The surface covered by the binder ran from a pair of strands, bearing both acidic and basic side chains, across a proline-containing loop to a helix with exposed phenylalanines and a glutamate. It belonged to a dinitrogenase iron-molybdenum cofactor biosynthesis domain-containing protein from Syntrophomonadaceae.

Target sequence: MLIAIPKEGDMVCAHFGHCEEFTLYDTNAKTLKSVANPGHQPGFLPGFLKELGVELVIAGGMGGRAQDLFATQGIQLIVGISGSIDDVIVRFKKDELVSSGEVCSEHAHAGDCHS

The binder was a 119-residue nanobody. Its third binding loop, CDR3, lay along the target's strands, while CDR1, CDR2 and the framework met the loop and helix.

Starting sequence: QLQLVESGGGLVQPGGSLRLSCEASGFTVRDNLMYWYRQAPGKQRELVAFITRPGTPQYADSVKGRFTISRDNAKNTVYLQMNSLRPEDTAIYYCVTLRDGEERIDFYWGKGTPVTVSS

The two are predicted to dock like this:
């Protein structure tokens, strides 16, 4: 399975549409690569990531329109995730990531959602 | 060696048409993601269109219905047919592909072909 995680530095990008790069984690090969965001146009990212073979996106904040576009491409989502890329991968391997349930209501618990 | 050579740019009046070509060598366009980017003077580069390995095109909203990306696998060439051109389409147009490295997938850029849309 190939997983894309939008990032800024070593951290999950708080706003999906503003990320400069993605970490691509291949769970079979157990490898990490980076790829630059191809552009800031709505609708390009799901098609771009689909063509790379991405099956799952783990992201922080993501708007409903963006979530709908990923669903149209058949890409699974885990949203409301923050923290370092390495910590997120560890939590993923432990099956400890929960979409929407990790998104704190009103973002008052953002720090508590990613540990 | 990877090489991307764009051609077909020039000066055209508003409402006119141009066809850009990108001849690739060192890899096959059939097996790779191929992109057209553009950069207007004083602006950041923007993605205009790309074609997937199965051949499915995708476009920026600003060019949908006016631009068509296509390829000829036998000639190892990607095209951008640009119709109903507007002054805001004035830019250097770049052919781009991905290069898969050990720790990074990089964008590999051609030299660009200038397009000027002006009366």
């Amino acid at each position: 399975m190939l997983i894309a995680i939008p990032k800024e530095g070593d951290m999950v990008c708080a706003h999906f549409g503003h990320c400069e790069e993605f970490t691509l984690y291949d769970t079979n090969a157990k490898t990490l690569k980076s790829v630059a965001n191809p552009g800031h146009q709505p609708g390009f990212l799901p098609g771009f990531l689909k063509e790379l073979g991405v099956e799952l996106v783990i992201a922080g904040g993501m708007g409903g329109r963006a979530q709908d576009l990923f669903a149209t491409q058949g890409i699974q989502l885990i949203v409301g995730i923050s923290g370092s890329i390495d910590d997120v991968i560890v939590r993923f391997k432990k099956d400890e990531l929960v979409s929407s349930g990790e998104v704190c209501s009103e973002h008052a618990h953002a720090g508590d959602c990613h540990s | 060696q990877l090489q991307l050579v764009e051609s077909g740019g020039g000066l055209v009046q508003p409402g006119g048409s141009l066809r850009l070509s990108c001849e690739a060598s060192g890899f096959t366009v059939r097996d790779n993601l191929m992109y057209w980017y553009r950069q207007a003077p004083g602006k950041q580069r923007e993605l205009v269109a790309f074609i997937t390995r199965p051949g499915t095109p995708q476009y920026a909203d600003s060019v949908k219905g006016r631009f068509t990306i296509s390829r000829d696998n036998a000639k190892n060439t990607v095209y951008l047919q640009m119709n109903s051109l507007r002054p805001e389409d004035t830019a250097i147009y770049y052919c781009v592909t991905l290069r898969d490295g050990e720790e990074r997938i990089d964008f590999y850029w051609g030299k660009g072909t200038p397009v000027t849309v002006s009366s």

All structures and binding effects were computed by a model rather than measured. Each step made one or two swaps in the template, the best design so far. Numbering is sequential along each chain and follows no antibody scheme.

## Step 1: Y35R

Tyr35 in CDR1, which rested on the target's Phe48, became arginine. Computationally, this binder bound very unfavorably compared with the template. No reliable pose emerged; a charged group was probably a poor substitute for an aromatic ring on this nonpolar patch.

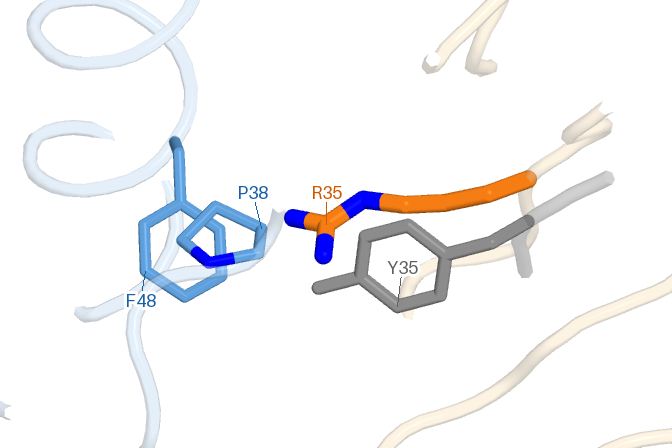
Y35R is shown with the old side chain in gray, the new in orange, and target residues Pro38 and Phe48 in blue. Only one of the repeated predictions is pictured each time, with dashes for its possible hydrogen bonds; only those that persist from model to model count as bonds in the text.

## Step 2: F107L

Leucine replaced Phe107 in CDR3, which lay against the target's Ala36 and Pro38. Owing to this swap, the modelled complex weakened. Leu107 held no lasting contact, suggesting that hydrophobicity without the ring's reach was insufficient.

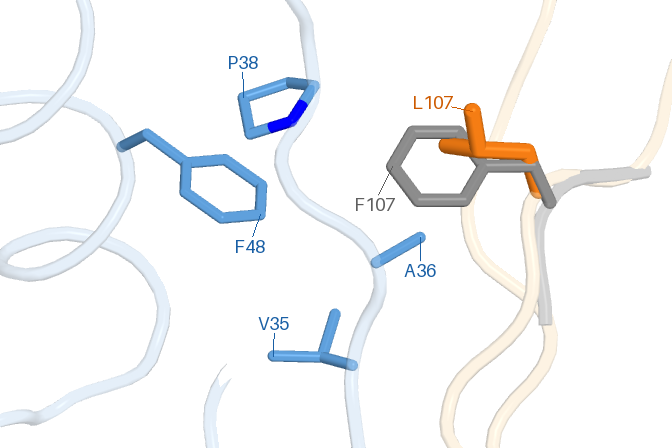
F107L is shown with target Val35, Ala36, Pro38 and Phe48.

## Step 3: R104D

Arg104 in CDR3, salt-bridged to the target's Glu21, became aspartate. Set against the template, the variant's predicted binding was far inferior. It could not be placed with confidence, plausibly because repulsion between acids had replaced an attraction.

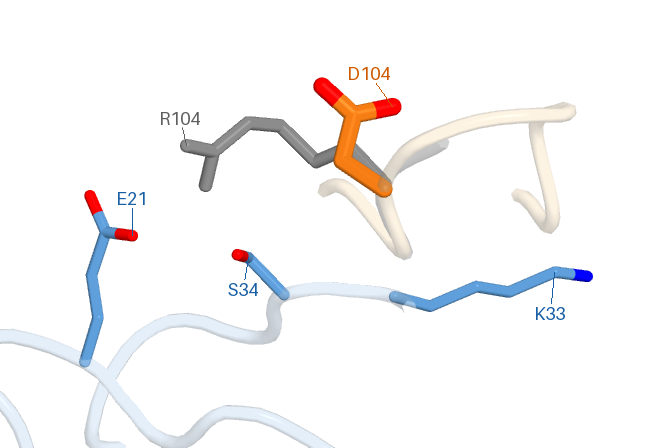
R104D is shown with target Glu21, Lys33 and Ser34.

## Step 4: P54F

Phenylalanine replaced Pro54 in CDR2, which only grazed the target's Glu51. The swap seemed to hurt predicted binding. The ring gained no grip, while the binder's Phe50, Arg53 and Phe107 lost packing against the target's Phe48, Glu51 and Ala36, respectively. Its bulk may have shifted the binder.

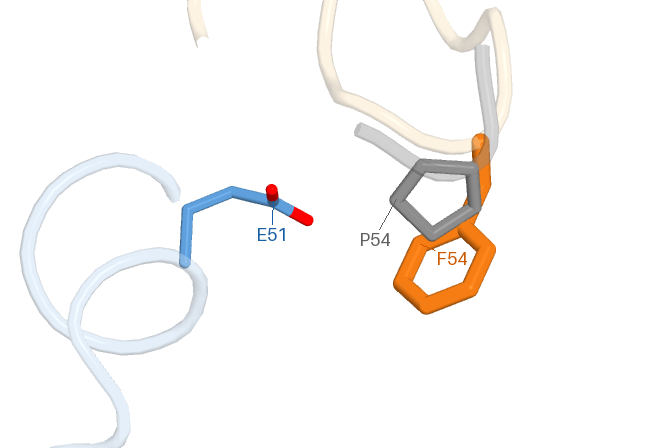
P54F is shown with target Glu51.

## Step 5: F50R

Phe50 in CDR2, spread over Phe44, Gly47 and Phe48 of the target helix, became arginine. With this swap built in, the target was predicted to find an essentially unchanged partner, and the template stood.

Arg50 packed only against Gly47 and hydrogen-bonded to its backbone. The binder's Gln58 gained a bond to the target's Gly43 backbone and its Phe107 reached Phe48, although its Arg53 lost some hold on target Glu51. Gains and losses apparently cancelled.

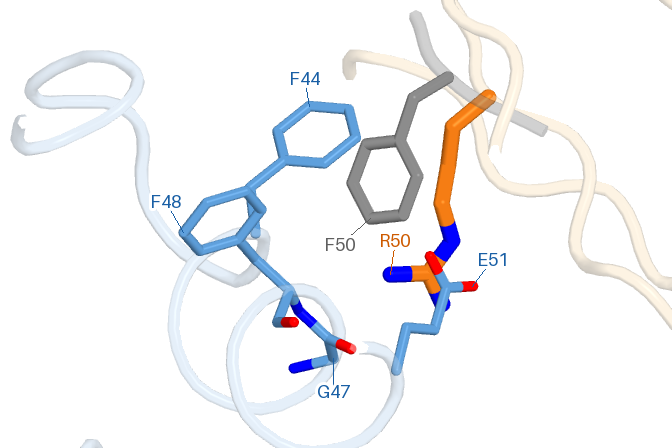
F50R is shown with target Phe44, Gly47, Phe48 and Glu51.

## Step 6: G101P

Proline replaced Gly101 in CDR3, whose backbone hydrogen-bonded to the target's Lys33. Given G101P, the model expected greatly diminished binding. No dependable pose was found. Proline lacks an amide hydrogen and cannot adopt many of glycine's backbone angles, so it may have distorted the loop.

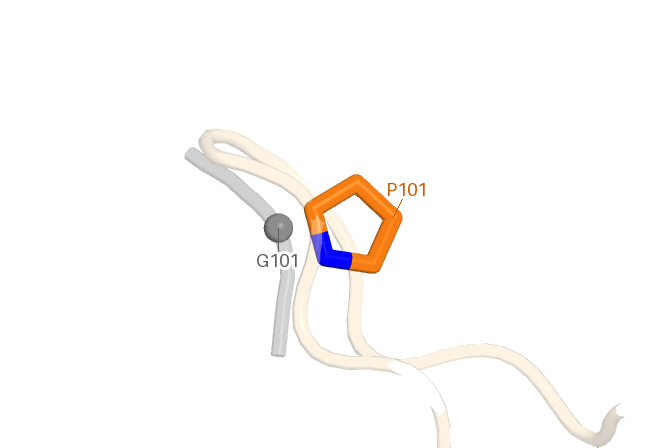
G101P is shown with no target residue near enough to draw.

## Step 7: E102N

Glu102 in CDR3, which merely brushed the target's Leu32 and Lys33, became asparagine. In the calculation, this binder bound comparably to the template, which was retained. Asn102 stayed equally peripheral, and the binder's Arg53 lost packing on target Glu51. The charge at 102 appeared dispensable.

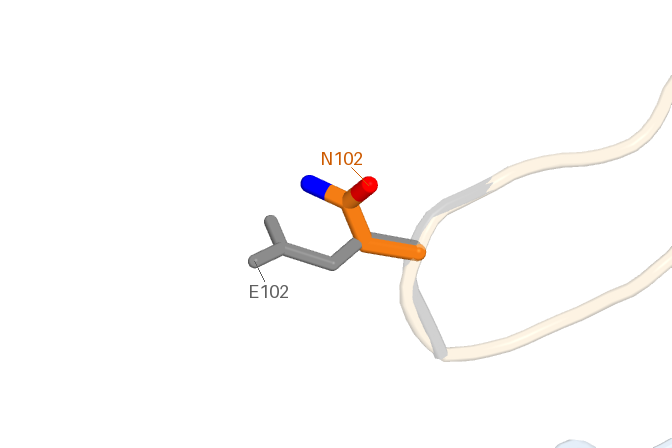
E102N is shown with no target residue within drawing range.

## Step 8: E102P and E103L

The binder's peripheral Glu102 became proline, and Glu103, paired backbone to backbone with the target's Ser34, became leucine. Owing to these swaps, the modelled complex strengthened, and the variant became the template.

The contacts were unchanged and did not explain the gain. Proline may have stiffened CDR3, or shedding negative charge may have helped near target Glu21, but neither swap could be credited alone.

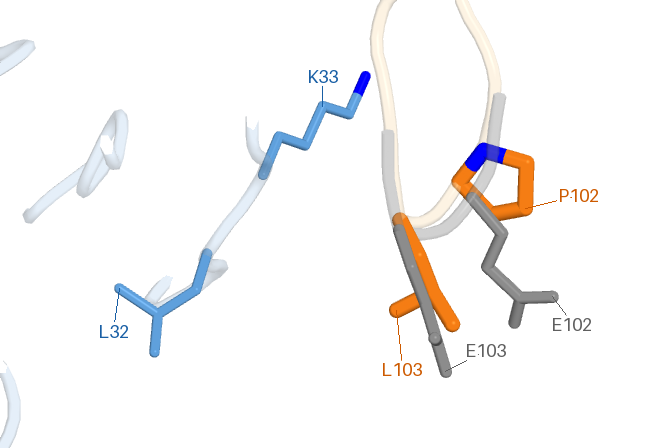
E102P and E103L are shown with target Leu32 and Lys33.

## Step 9: L103V

Valine replaced the binder's new Leu103, whose backbone bonded to the target's Ser34. Predicted binding proved indistinguishable from that of the template, which kept leucine. The bond persisted, as suits a contact made by the main chain.

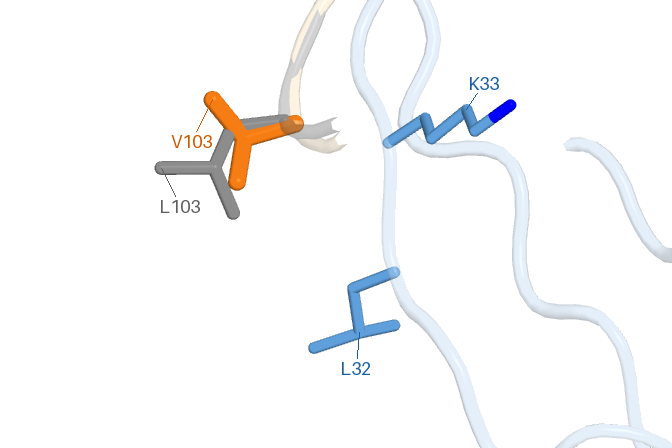
L103V is shown with target Leu32 and Lys33.

## Step 10: D100E and R104T

In CDR3, Asp100 became glutamate and Arg104 became threonine. The former had salt-bridged to target Lys33; the latter had bridged to target Glu21 and leaned on Ser34. Together the swaps seemed to harm computed binding. Glu100 kept its bridge and packed against Lys33, but Thr104 only skimmed the surface, making loss of the positive charge the likelier cause.

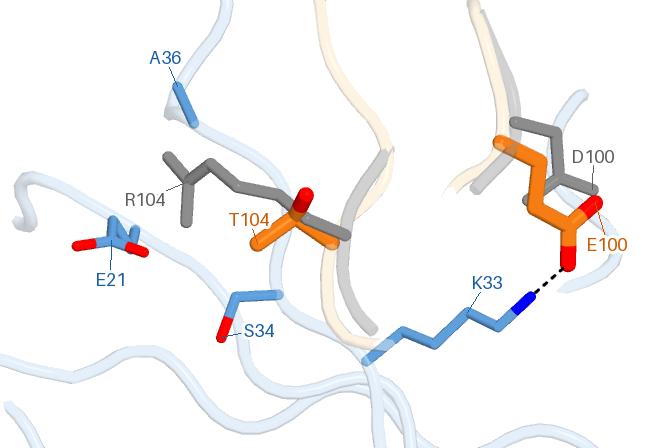
D100E and R104T are shown with target Glu21, Lys33, Ser34 and Ala36.

## Step 11: P54G and R104K

The binder's Pro54, at the fringe of target Glu51, became glycine, and its Arg104, engaged with target Glu21 and Ser34, became lysine. So altered, the nanobody was predicted to be much the same partner, and neither swap was kept.

Gly54 had no stable contact and Lys104 only grazed Glu21 and Ser34, while the binder's Phe50 gained packing on target Gly47. A nearby positive charge may have sufficed without a salt bridge, though the swaps could have offset each other.

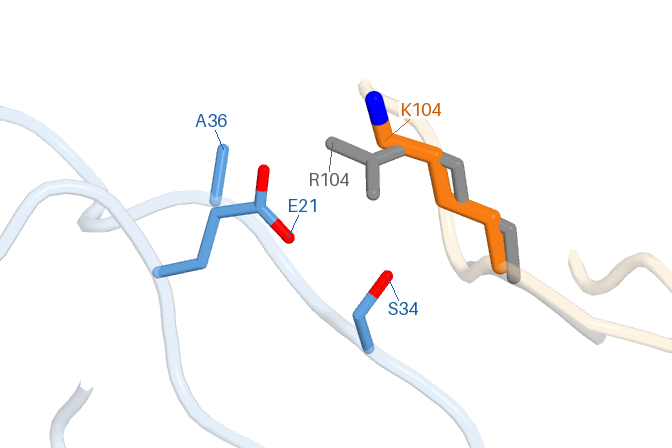
R104K is shown with target Glu21, Ser34 and Ala36.

## Step 12: L33Y

Leu33 in CDR1, lying against the target's Glu51, became tyrosine. Given this swap, the model expected diminished binding. Tyr33 packed against Glu51 and hydrogen-bonded to its backbone, but the binder's Arg53 lost both its own bond to that backbone and its salt bridge. The larger ring probably displaced its neighbor.

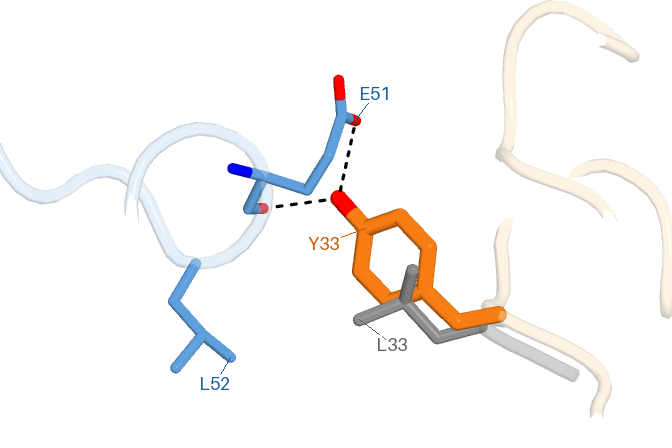
L33Y is shown with target Glu51 and Leu52.

## Step 13: T52A

Alanine replaced Thr52 in CDR2, which also touched the target's Glu51. Computationally, this binder bound favorably compared with the template and succeeded it.

Ala52 still met Glu51, and the binder's Phe50 gained packing on target Gly47, although its Arg53 lost the salt bridge and the bond to Glu51's backbone. The smaller side chain may have let CDR2 settle better on the helix, outweighing those polar contacts.

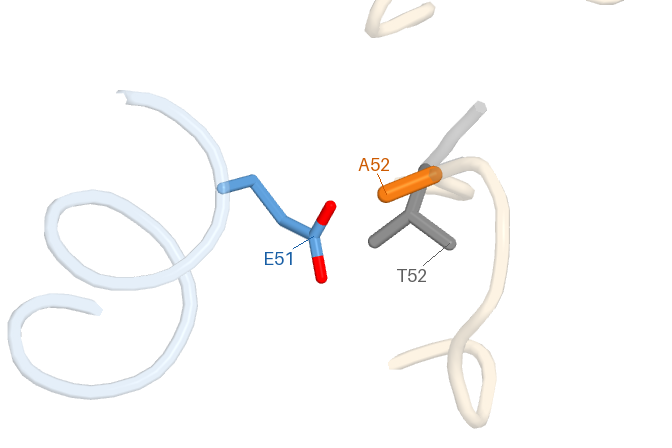
T52A is shown with target Glu51.

## Step 14: L33D and I105V

The binder's Leu33, against target Glu51, became aspartate. Ile105 in CDR3, backbone-paired with target Ser34 and resting on Val35, became valine. With these swaps, the modelled complex weakened. Val105 preserved its contacts, whereas Asp33 pressed a like charge against Glu51, pointing to repulsion as the cause.

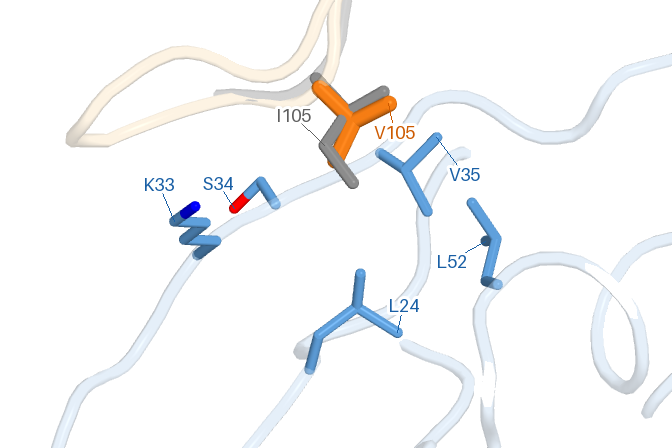
I105V is shown with target Leu24, Lys33, Ser34, Val35 and Leu52.

## Step 15: Q58F

Gln58 in CDR2, resting on the target's Phe44, became phenylalanine. Set against the template, the variant showed far inferior predicted binding.

Phe58 touched both Phe44 and Gly47, but the binder's Phe50 lost Gly47 and its Phe107 lost target Phe48. A backbone bond to target Gln41 passed from the binder's Leu47 to its Asp61. Despite new contacts with target Pro38 and Glu51, the added ring seemed to disrupt the existing aromatic packing.

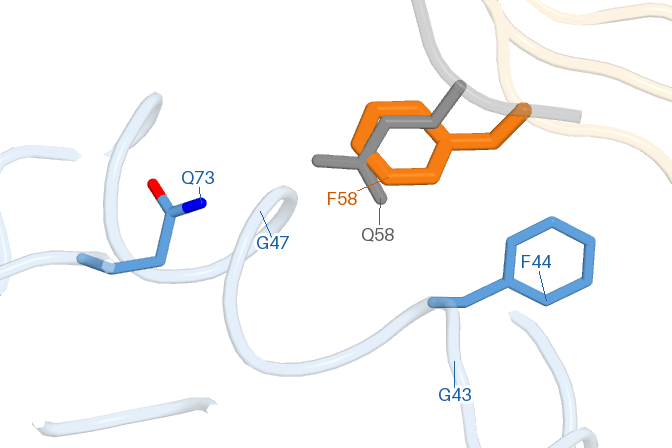
Q58F is shown with target Gly43, Phe44, Gly47 and Gln73.

## Step 16: L103E and R104K

The binder's Leu103, backbone-paired with target Ser34, reverted to glutamate, and its Arg104, on target Glu21 and Ser34, became lysine. The pair seemed to hurt predicted binding severely.

The backbone bond and salt bridge both survived, and the lost packing on Ser34 hardly explained so large a fall. Since lysine had been tolerated in step 11, suspicion fell on the acid at 103, though it was not tested alone.

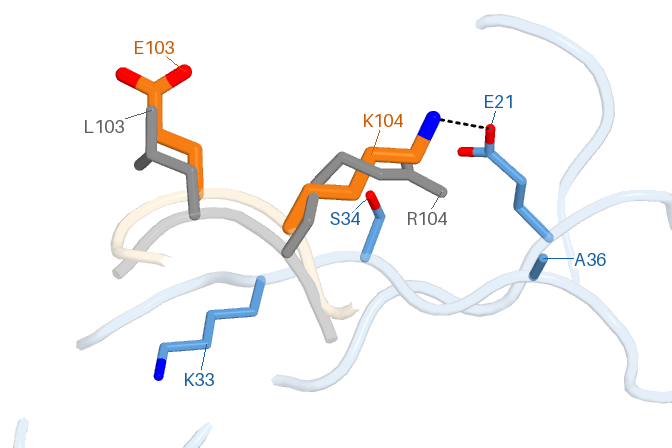
L103E and R104K are shown with target Glu21, Lys33, Ser34 and Ala36.

## Step 17: L33A

Alanine replaced the binder's Leu33, still lying against target Glu51. With L33A built in, the target was predicted to find a tighter partner, and this became the template. Ala33 kept the contact, while the binder's Arg53 regained its salt bridge to Glu51 and bonded to it through its own backbone. Removing bulk probably gave the arginine room.

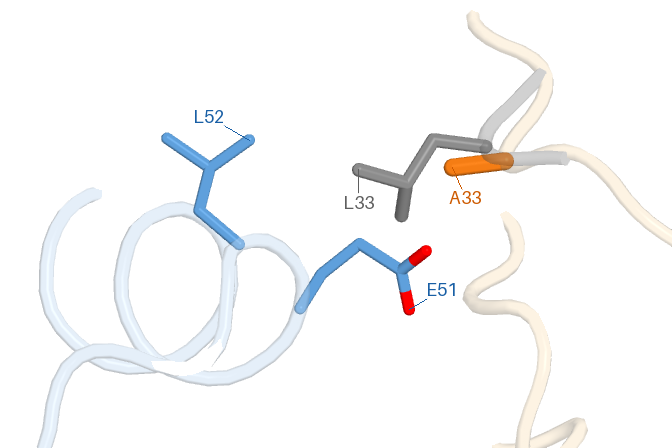
L33A is shown with target Glu51 and Leu52.

## Step 18: R104L

The binder's Arg104, bridging to target Glu21 and leaning on Ser34, became leucine. Given R104L, the model expected reduced binding. Leu104 retained the packing but could form no salt bridge, again suggesting that positive charge mattered here.

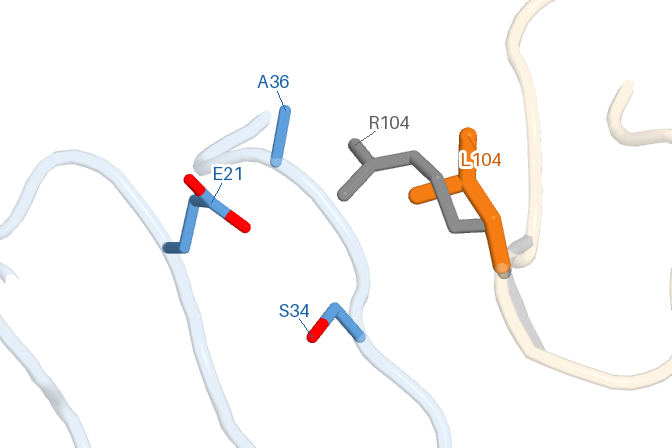
R104L is shown with target Glu21, Ser34 and Ala36.

## Step 19: I105V

Valine replaced the binder's Ile105, which paired with target Ser34 and rested on Val35. By computation, this binder bound comparably to the template, which kept isoleucine. The contacts survived, so the extra methyl group appeared unnecessary, further implicating L33D in step 14.

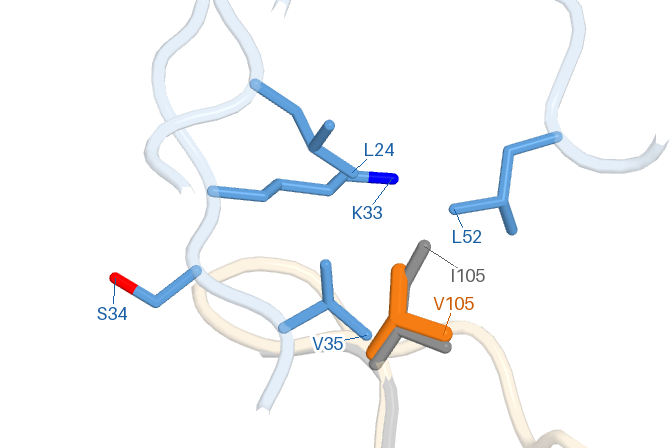
I105V is shown with target Leu24, Lys33, Ser34, Val35 and Leu52.

## What the target favored

The best design was that of step 17, carrying L33A, T52A, E102P and E103L. Its interface was modelled with confidence, and its predicted binding was far better than at the start.

Final sequence: QLQLVESGGGLVQPGGSLRLSCEASGFTVRDNAMYWYRQAPGKQRELVAFIARPGTPQYADSVKGRFTISRDNAKNTVYLQMNSLRPEDTAIYYCVTLRDGPLRIDFYWGKGTPVTVSS

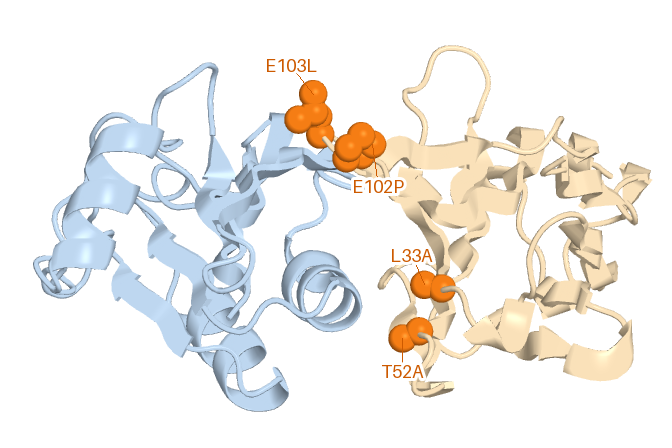
The final complex is shown with the target in pale blue, the binder in pale orange, and side chains that differ from the start as orange spheres.

Along the target's strands, the predictions favored a CDR3 whose backbone paired with Ser34 through positions 103 and 105, with aliphatic side chains at both. They favored glycine over proline at 101, proline at 102 together with leucine at 103, and a positive residue at 104 facing target Glu21. An acid at 100 stayed paired with target Lys33.

Over the loop and helix, they favored the binder's aromatic Tyr35 and Phe107, and small side chains at 33 and 52 beside target Glu51, while position 50 accepted phenylalanine or arginine. They disfavored large rings at 33, 54 and 58, an acidic or neutral residue at 104, and probably acids at 33 and 103.